# Side-chain substitutions in a minibinder against a Verrucomicrobiota acyl-CoA thioesterase

The target is an acyl-CoA thioesterase from Verrucomicrobiota: MAFDYVLERELAFYETDMAGIAHFSNFFRWMEITEHAFLKSLGFEPVVQEGDQFWGWPRVRASCDYHAPVRYGDRFQVHLFVKEIKQKSVVYFYRFRKVEADGSMTPMARAEMTSVYAGFDVPSQSMMALDLQTELLDKLEVAPPDLIKAARTHRP

The starting minibinder is: GLSPQTKKIFSLADRIWADVADEEAFAELKQALKEASVEDLRQFFKTLGRMRKEAKENGDQAGVEETEVAMWDAFRALVILAEES

In silico complex, binder last:
């Protein structure tokens, strides 16, 4: 049973503008990458292809509160929490923190994203939201509410 | 080779990867996917799957991330198109 996942990254050159500062939209990309890593840690590929049929997790809602800029070469942590498990979707909460040279962490951002489990059939060109797989539900757990509350109230 | 429509879809996915805030590129990706034939969509996803597998085998983590994000951008566009129809 898993309710969180931590990904550490260093800000890459291609993720910065000319001033060496990450564009805020990269936070959404980092959330996607972290969700992919979380699913992989549970034994699930983020996209599955069998013949002309595909399954994946399109994101339908996202929000991000930005607290501090991050510069090229900075290391940061993306901490994913399972906030809610629905019939066809999962709501994730994300806490972003910069990792300082002494190992301490300072707030970068907080975010939320809803991902829907869906199938796509190429011949009919149809997309359908699907019930979460039983095997995934056996491995997912909603994070303790107090843990999410503590993560959400972390100062900017 | 890749069909002209499939090449267009890849070009748009590359633009979005280079600049995730390029809303015009995403709108164009959505339109290109709407205009794509079944064969174009099949070719696009099959080619992405092969690229992702090759990146994994070569230890190219950035390539794995790029191909997975491209698949998800295309899925996101397809979901939006399905909801609009």
């Amino acid at each position: 049973m898993a309710f969180d996942y931590v990904l550490e990254r260093e800000l890459a050159f291609y993720e910065t503008d000319m001033a060496g500062i990450a564009h805020f939209s990269n936070f959404f990309r980092w959330m996607e990458i972290t969700e992919h890593a979380f699913l992989k840690s549970l034994g699930f590929e983020p996209v599955v292809q069998e013949g002309d049929q595909f399954w994946g997790w399109p994101r339908v809602r996202a929000s991000c509160d930005y607290h501090a800029p991050v510069r090229y070469g900075d290391r940061f942590q993306v901490h994913l929490f399972v906030k809610e498990i629905k019939q066809k979707s999962v709501v994730y909460f994300y806490r972003f923190r910069k990792v300082e040279a002494d190992g301490s962490m300072t707030p970068m951002a907080r975010a939320e994203m809803t991902s829907v489990y869906a199938g796509f059939d190429v011949p009919s060109q149809s997309m359908m939201a699907l019930d979460l797989q039983t095997e995934l539900l056996d491995k997912l757990e909603v994070a303790p509410p107090d843990l999410i509350k503590a993560a959400r109230t972390h100062r900017p | 080779g890749l069909s002209p429509q499939t090449k267009k879809i890849f070009s748009l996915a590359d633009r979005i990867w280079a600049d995730v805030a390029d809303e015009e590129a995403f709108a164009e990706l959505k339109q290109a996917l709407k205009e794509a034939s079944v064969e174009d969509l099949r070719q696009f996803f099959k080619t992405l799957g092969r690229m992702r597998k090759e990146a994994k085998e070569n230890g190219d983590q950035a390539g794995v991330e790029e191909t997975e994000v491209a698949m998800w951008d295309a899925f996101r566009a397809l979901v939006i198109l399905a909801e609009e129809s």

All structures here are modelled, and the effects on binding are predicted from them rather than measured.

## The binder's helix 1 and the loop beside target R29

Consider V20->P, which is predicted to improve binding. In this binder loop, valine lies against target S25, N26 and R29. Proline keeps S25 and R29, while binder A21 gains a backbone hydrogen bond to S25 and binder F75 meets target W55. Proline restricts the backbone, so it may hold the loop in a shape that suits this surface. This variant becomes the parent sequence, the best design so far and the base for further substitutions.

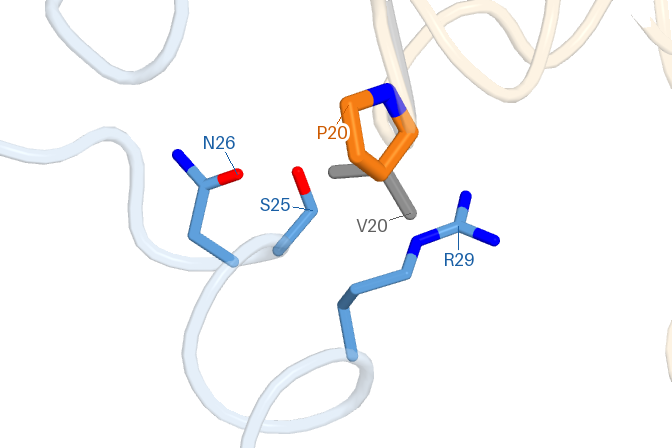
V20->P beside target S25, N26 and R29, with the old side chain gray, the new one orange and target residues blue. Throughout, dashed lines are the polar contacts of just the one model drawn; a bond that most other predictions lack is treated as absent in the text.

For I16->D, the predicted binding outlook is strongly negative. Binder I16, in helix 1, makes a backbone hydrogen bond to target R29, and with aspartate the binder cannot be placed reliably on the target. A backbone contact does not explain such sensitivity to the side chain. Possibly a charged residue with poor helix propensity unsettles the binder's own fold.

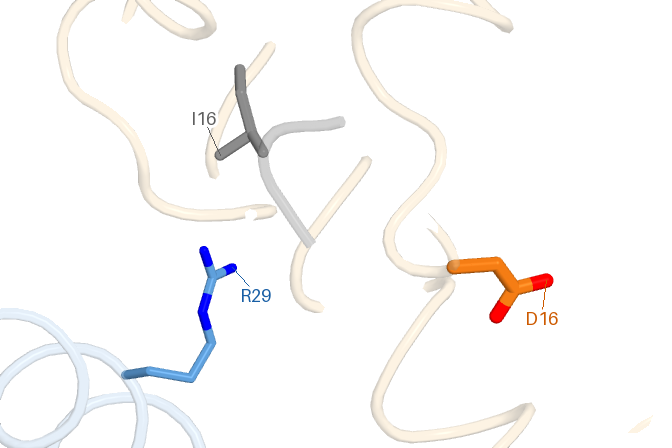
I16->D near target R29, with the variant laid onto the earlier design's pose.

## Helices 3 and 4 across the target surface

If L78->K is applied to the binder, binding is expected to go down. Leucine in helix 4 rests on target F120, whereas lysine hydrogen-bonds to target Q125. Binder F75 also loses target W55 and G56, and binder I16 loses its bond to R29. The new polar contact seems a poor trade for the lost packing.

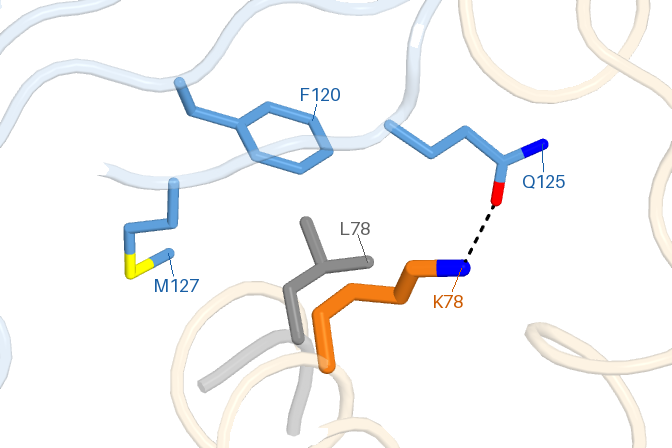
L78->K with target F120, Q125 and M127.

E65->W versus the parent sequence gives a large predicted advantage to the parent. Binder E65, in helix 4, forms a salt bridge with target R9 and leans on I33. The tryptophan variant has no trustworthy bound structure. Tryptophan cannot supply the charge pairing, which is a plausible cause, although its bulk could also matter.

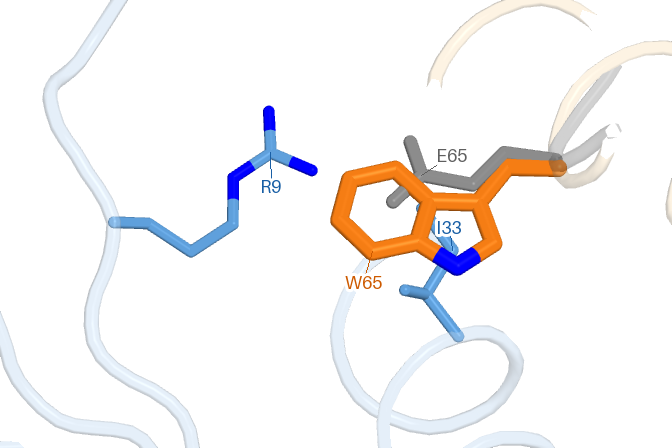
E65->W with target R9 and I33.

If we introduce R42->Y, we see much looser predicted binding. Binder R42, in helix 3, lies against target D52 and forms a salt bridge with it. With tyrosine, the binder's position on the target becomes uncertain. This acidic target loop probably needs a flexible, positively charged partner, a role that a neutral ring cannot fill.

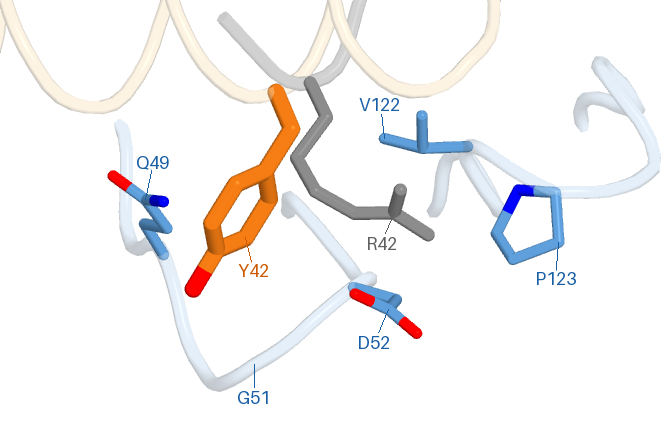
R42->Y among target Q49, G51, D52, V122 and P123.

R76->Y, when placed in the parent sequence, shifts predicted binding unfavorably. Binder R76, in helix 4, sits close to target R59, so the substitution removes an apparent repulsion. However, tyrosine only grazes R59, and binder V38 loses contact with target Q125. Relieving a like-charge pair apparently need not help when the replacement offers so little contact.

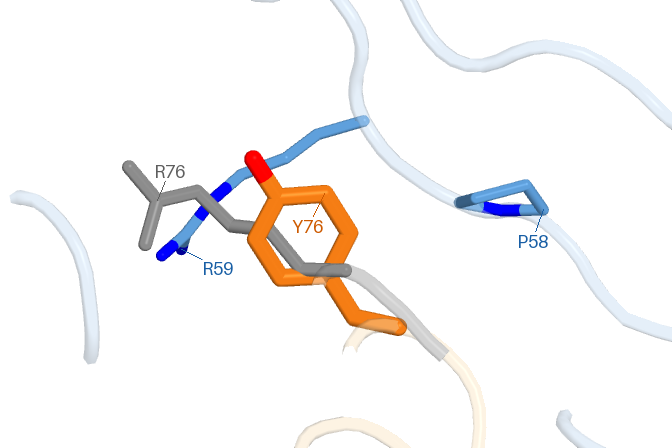
R76->Y beside target P58 and R59.

Consider V69->F, which is predicted to worsen binding. Valine in helix 4 just brushes target R29, E32, I33 and H36. Phenylalanine presses more fully against R29, E32 and I33, but binder P20 loses target S25 and binder E65 loses I33. The larger ring may be making its contacts at the expense of the surrounding fit.

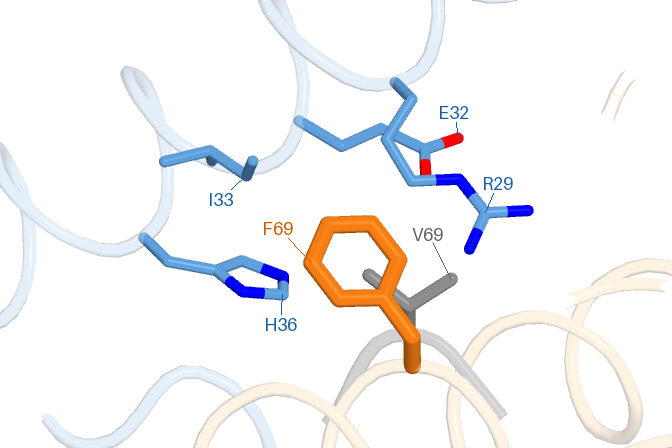
V69->F facing target R29, E32, I33 and H36.

The computed binding outlook for E65->N is strongly negative. The glutamate that pairs with target R9 and touches I33 gives way to a small neutral amide, and again no dependable complex emerges. Since both a bulky and a compact replacement fare badly, loss of the negative charge is a likelier explanation than crowding.

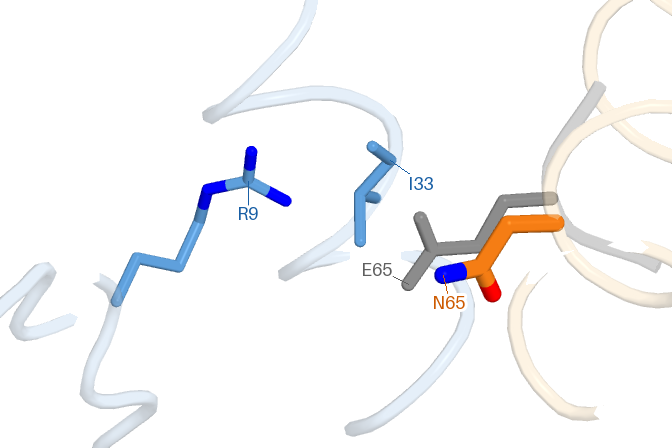
E65->N with target R9 and I33.

Apply K46->I to the binder, and predicted binding goes down. Either side chain at this helix 3 position makes only glancing contact with target Q49. Elsewhere, binder L41 gains target V122 while binder V38 loses Q125. These small changes do not clearly explain the result, and lysine stays.

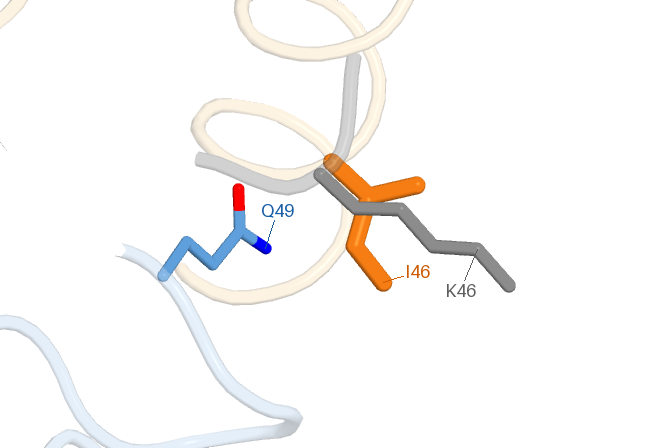
K46->I next to target Q49.

V79->L versus the parent sequence gives a large predicted advantage to the variant. Valine in helix 4 contacts target P58 and M127, while leucine keeps M127 and trades P58 for V116. Its extra reach probably suits the hydrophobic patch on these target strands.

Other contacts shift too: binder L78 gains target M127, binder R52 gains V47, and binder W72 gains L39. The backbone bonds from binder I16 and A21 disappear, as does the contact of A21 with target H23, so these look dispensable here. L79 is carried forward.

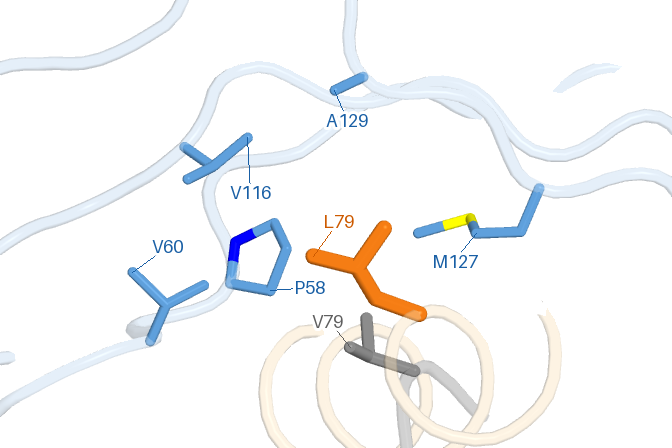
V79->L among target P58, V60, V116, M127 and A129.

## Around the target helix bearing E32, H36 and K40

If we introduce V69->F + W72->N, we see tighter predicted binding. In helix 4, binder W72 spreads over target E32, E35, H36, L39, P46 and W57, and hydrogen-bonds to the P46 backbone. The much smaller asparagine stays against W57 and hydrogen-bonds to H36 and the W57 backbone. Binder F69 settles on target R29 and E32, replacing valine's light contacts, while binder F75 loses target F120.

An amide can both donate and accept hydrogen bonds, which may suit this site, but this comparison cannot divide the credit. Both substitutions enter the parent sequence.

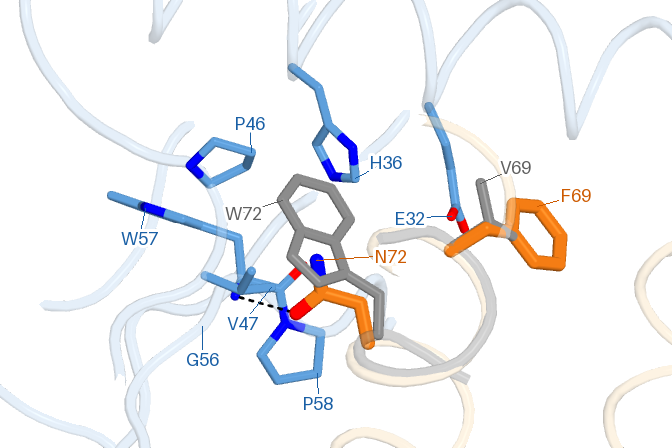
V69->F + W72->N with target E32, H36, P46, V47, G56, W57 and P58.

Placed in the parent sequence, F45->H + E68->R shifts predicted binding very unfavorably. In helix 3, binder F45 lies against target F54 and F120. Histidine keeps F54 but leaves F120, and hydrogen-bonds to Q49 and the G51 backbone. In helix 4, arginine keeps the contact with target P46 but turns the salt bridge with K40 into a like-charge encounter. Binder K46 also loses a salt bridge it makes with target D52 in the parent. The charge reversal is a reasonable suspect, though neither substitution is tested alone.

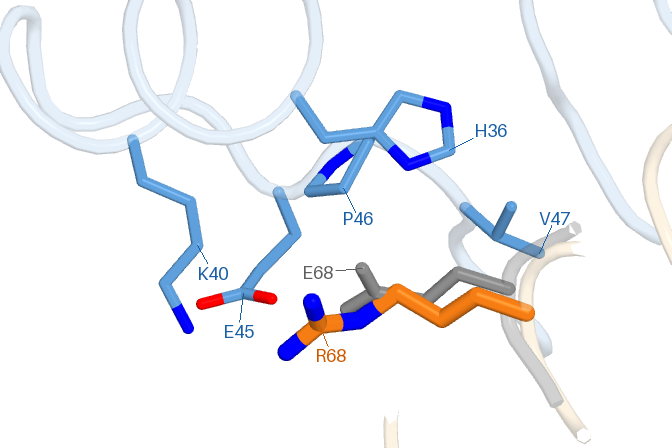
E68->R with target H36, K40, E45, P46 and V47.

## Target Y14 and the F54/F120 patch

Consider A62->E, which is predicted to leave binding about the same. Alanine in helix 4 has no consistent target partner, whereas glutamate touches and hydrogen-bonds to target Y14. Binder M71 also gains target F54, and binder F75 regains F120. The new hydrogen bond may only repay the cost of taking water away from a carboxylate. The parent keeps alanine.

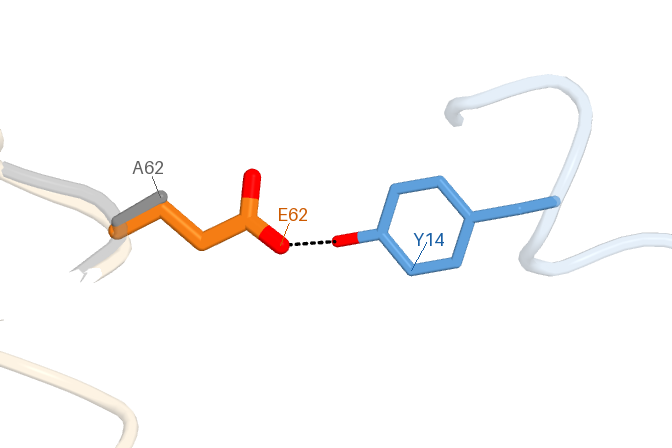
A62->E beside target Y14.

For F45->L + L78->E, the predicted binding outlook is neutral. Binder L45 still reaches target F54 and F120, and binder E78 lies along F120 and M127 as leucine does, presumably through its methylene groups. Binder F75 trades target W55 for F120, and binder L41 loses F120. The preserved packing at both substituted positions may explain the tolerance, although opposing effects could be cancelling. Neither substitution is kept.

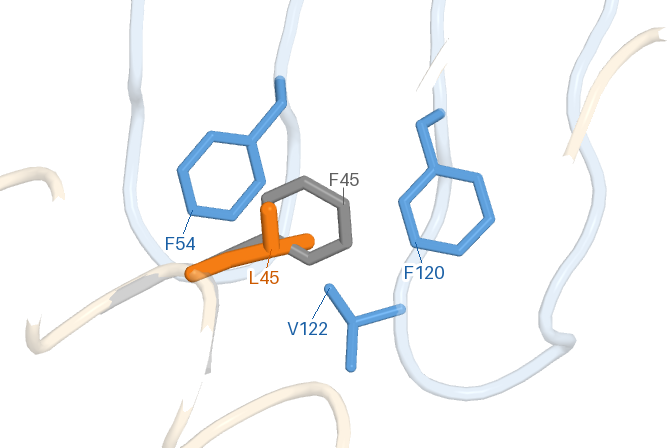
F45->L with target F54, F120 and V122.

## Helix 4 from target E32 to M127

If F69->V is applied to the binder, binding is expected to go up. The restored valine gives up target R29 and keeps E32, while binder F75 recovers target F120. This agrees with the earlier comparison at position 69, where the ring also seems to disturb other contacts.

The variant becomes the parent sequence. It differs from the earlier V79->L design only by W72->N, which points to asparagine as the source of the gain in V69->F + W72->N.

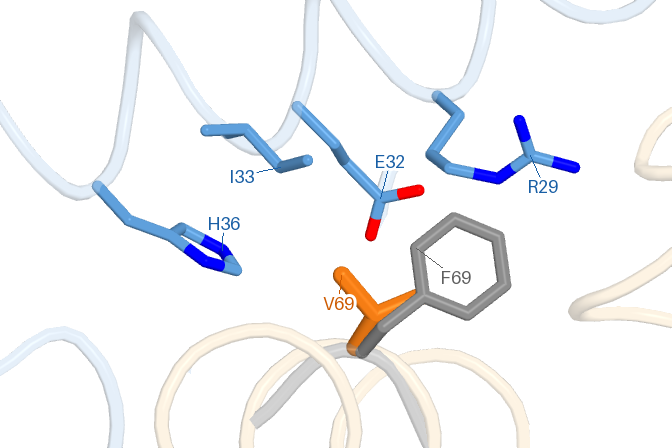
F69->V facing target R29, E32, I33 and H36.

V69->F + R76->Y versus the parent sequence gives the predicted advantage to the parent. Binder F69 again adds target R29 to its E32 contact. Binder R76 here lies along target R59 and hydrogen-bonds to its backbone despite their like charges. Tyrosine exchanges this for contact with target V60, and binder L79 loses V116. Each substitution is also unfavorable alone in an earlier parent, so both may contribute.

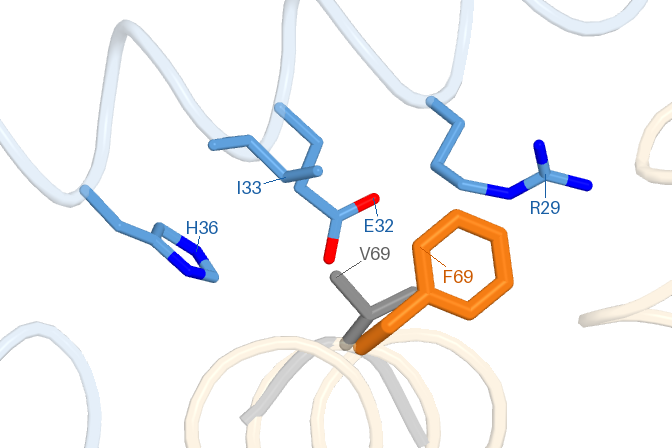
V69->F, from the paired variant, with target R29, E32, I33 and H36.

If we introduce L78->M, predicted binding holds steady. Methionine covers target F120 and M127 just as leucine does, while binder R42 gains target V122 and binder L41 loses F120. A flexible hydrophobic side chain of similar size seems to do the same job, and the parent keeps leucine.

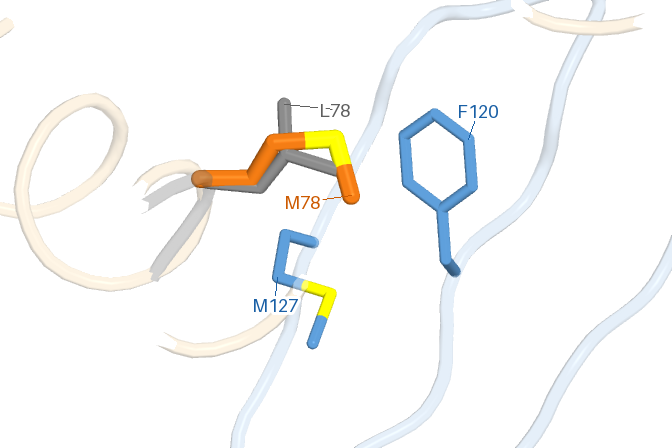
L78->M against target F120 and M127.

F75->N, when placed in the parent sequence, leaves predicted binding about where it is. Binder F75, in helix 4, touches target F54, W55, G56, P58, F120 and M127, and asparagine retains only P58 and M127. The contacts do not explain why losing so much packing costs so little. The parent keeps phenylalanine.

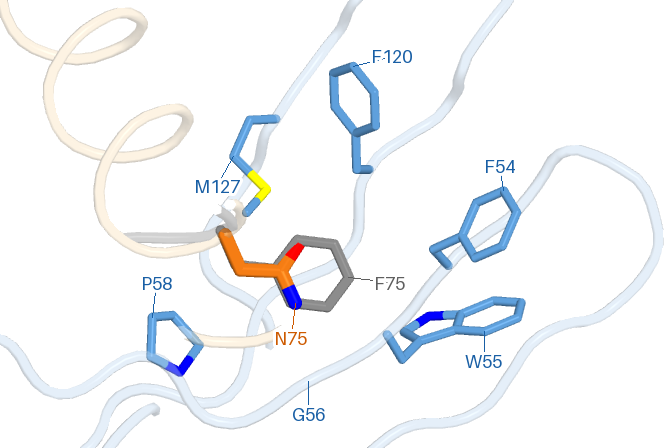
F75->N among target F54, W55, G56, P58, F120 and M127.

## The interface as a whole

The best design carries V20->P + W72->N + V79->L and has a confidently modelled interface. It is predicted to bind far better than the starting design.

Its sequence is: GLSPQTKKIFSLADRIWADPADEEAFAELKQALKEASVEDLRQFFKTLGRMRKEAKENGDQAGVEETEVAMNDAFRALLILAEES

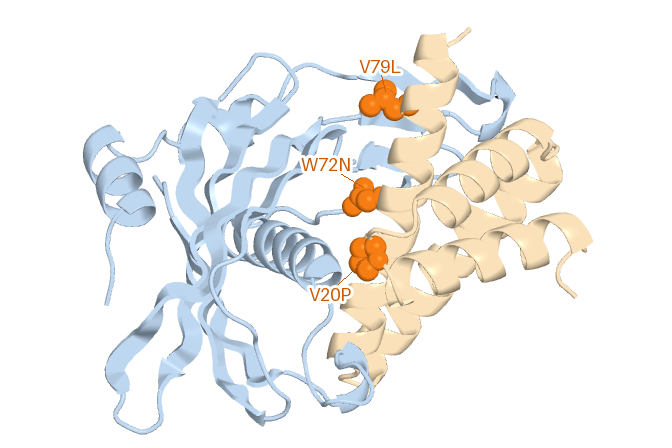
The whole final complex, with the target pale blue, the binder pale orange and the side chains that differ from the start as orange spheres.

The predictions favor a binder whose helix 4 matches the target in both size and polarity. Leucine at 79 reaches target V116 and M127, asparagine at 72 hydrogen-bonds to target H36 and the W57 backbone, and a compact valine suits 69. In the loop after helix 1, proline at 20 is preferred beside target S25 and R29.

They also favor keeping complementary charges, especially binder E65 with target R9 and binder R42 with target D52. Binder E68 with target K40 probably belongs with these, though its evidence comes from a paired substitution. Binder positions 45 and 78 appear to accept other side chains that stay packed against target F120, and position 75 tolerates asparagine despite its broad contacts.

The predictions argue against aromatic rings in place of binder R42, E65, V69 or R76, and against aspartate at 16, isoleucine at 46, asparagine at 65 and lysine at 78. Overall, they favor preserving the salt bridges and fitting each side chain to its site over simply adding contacts.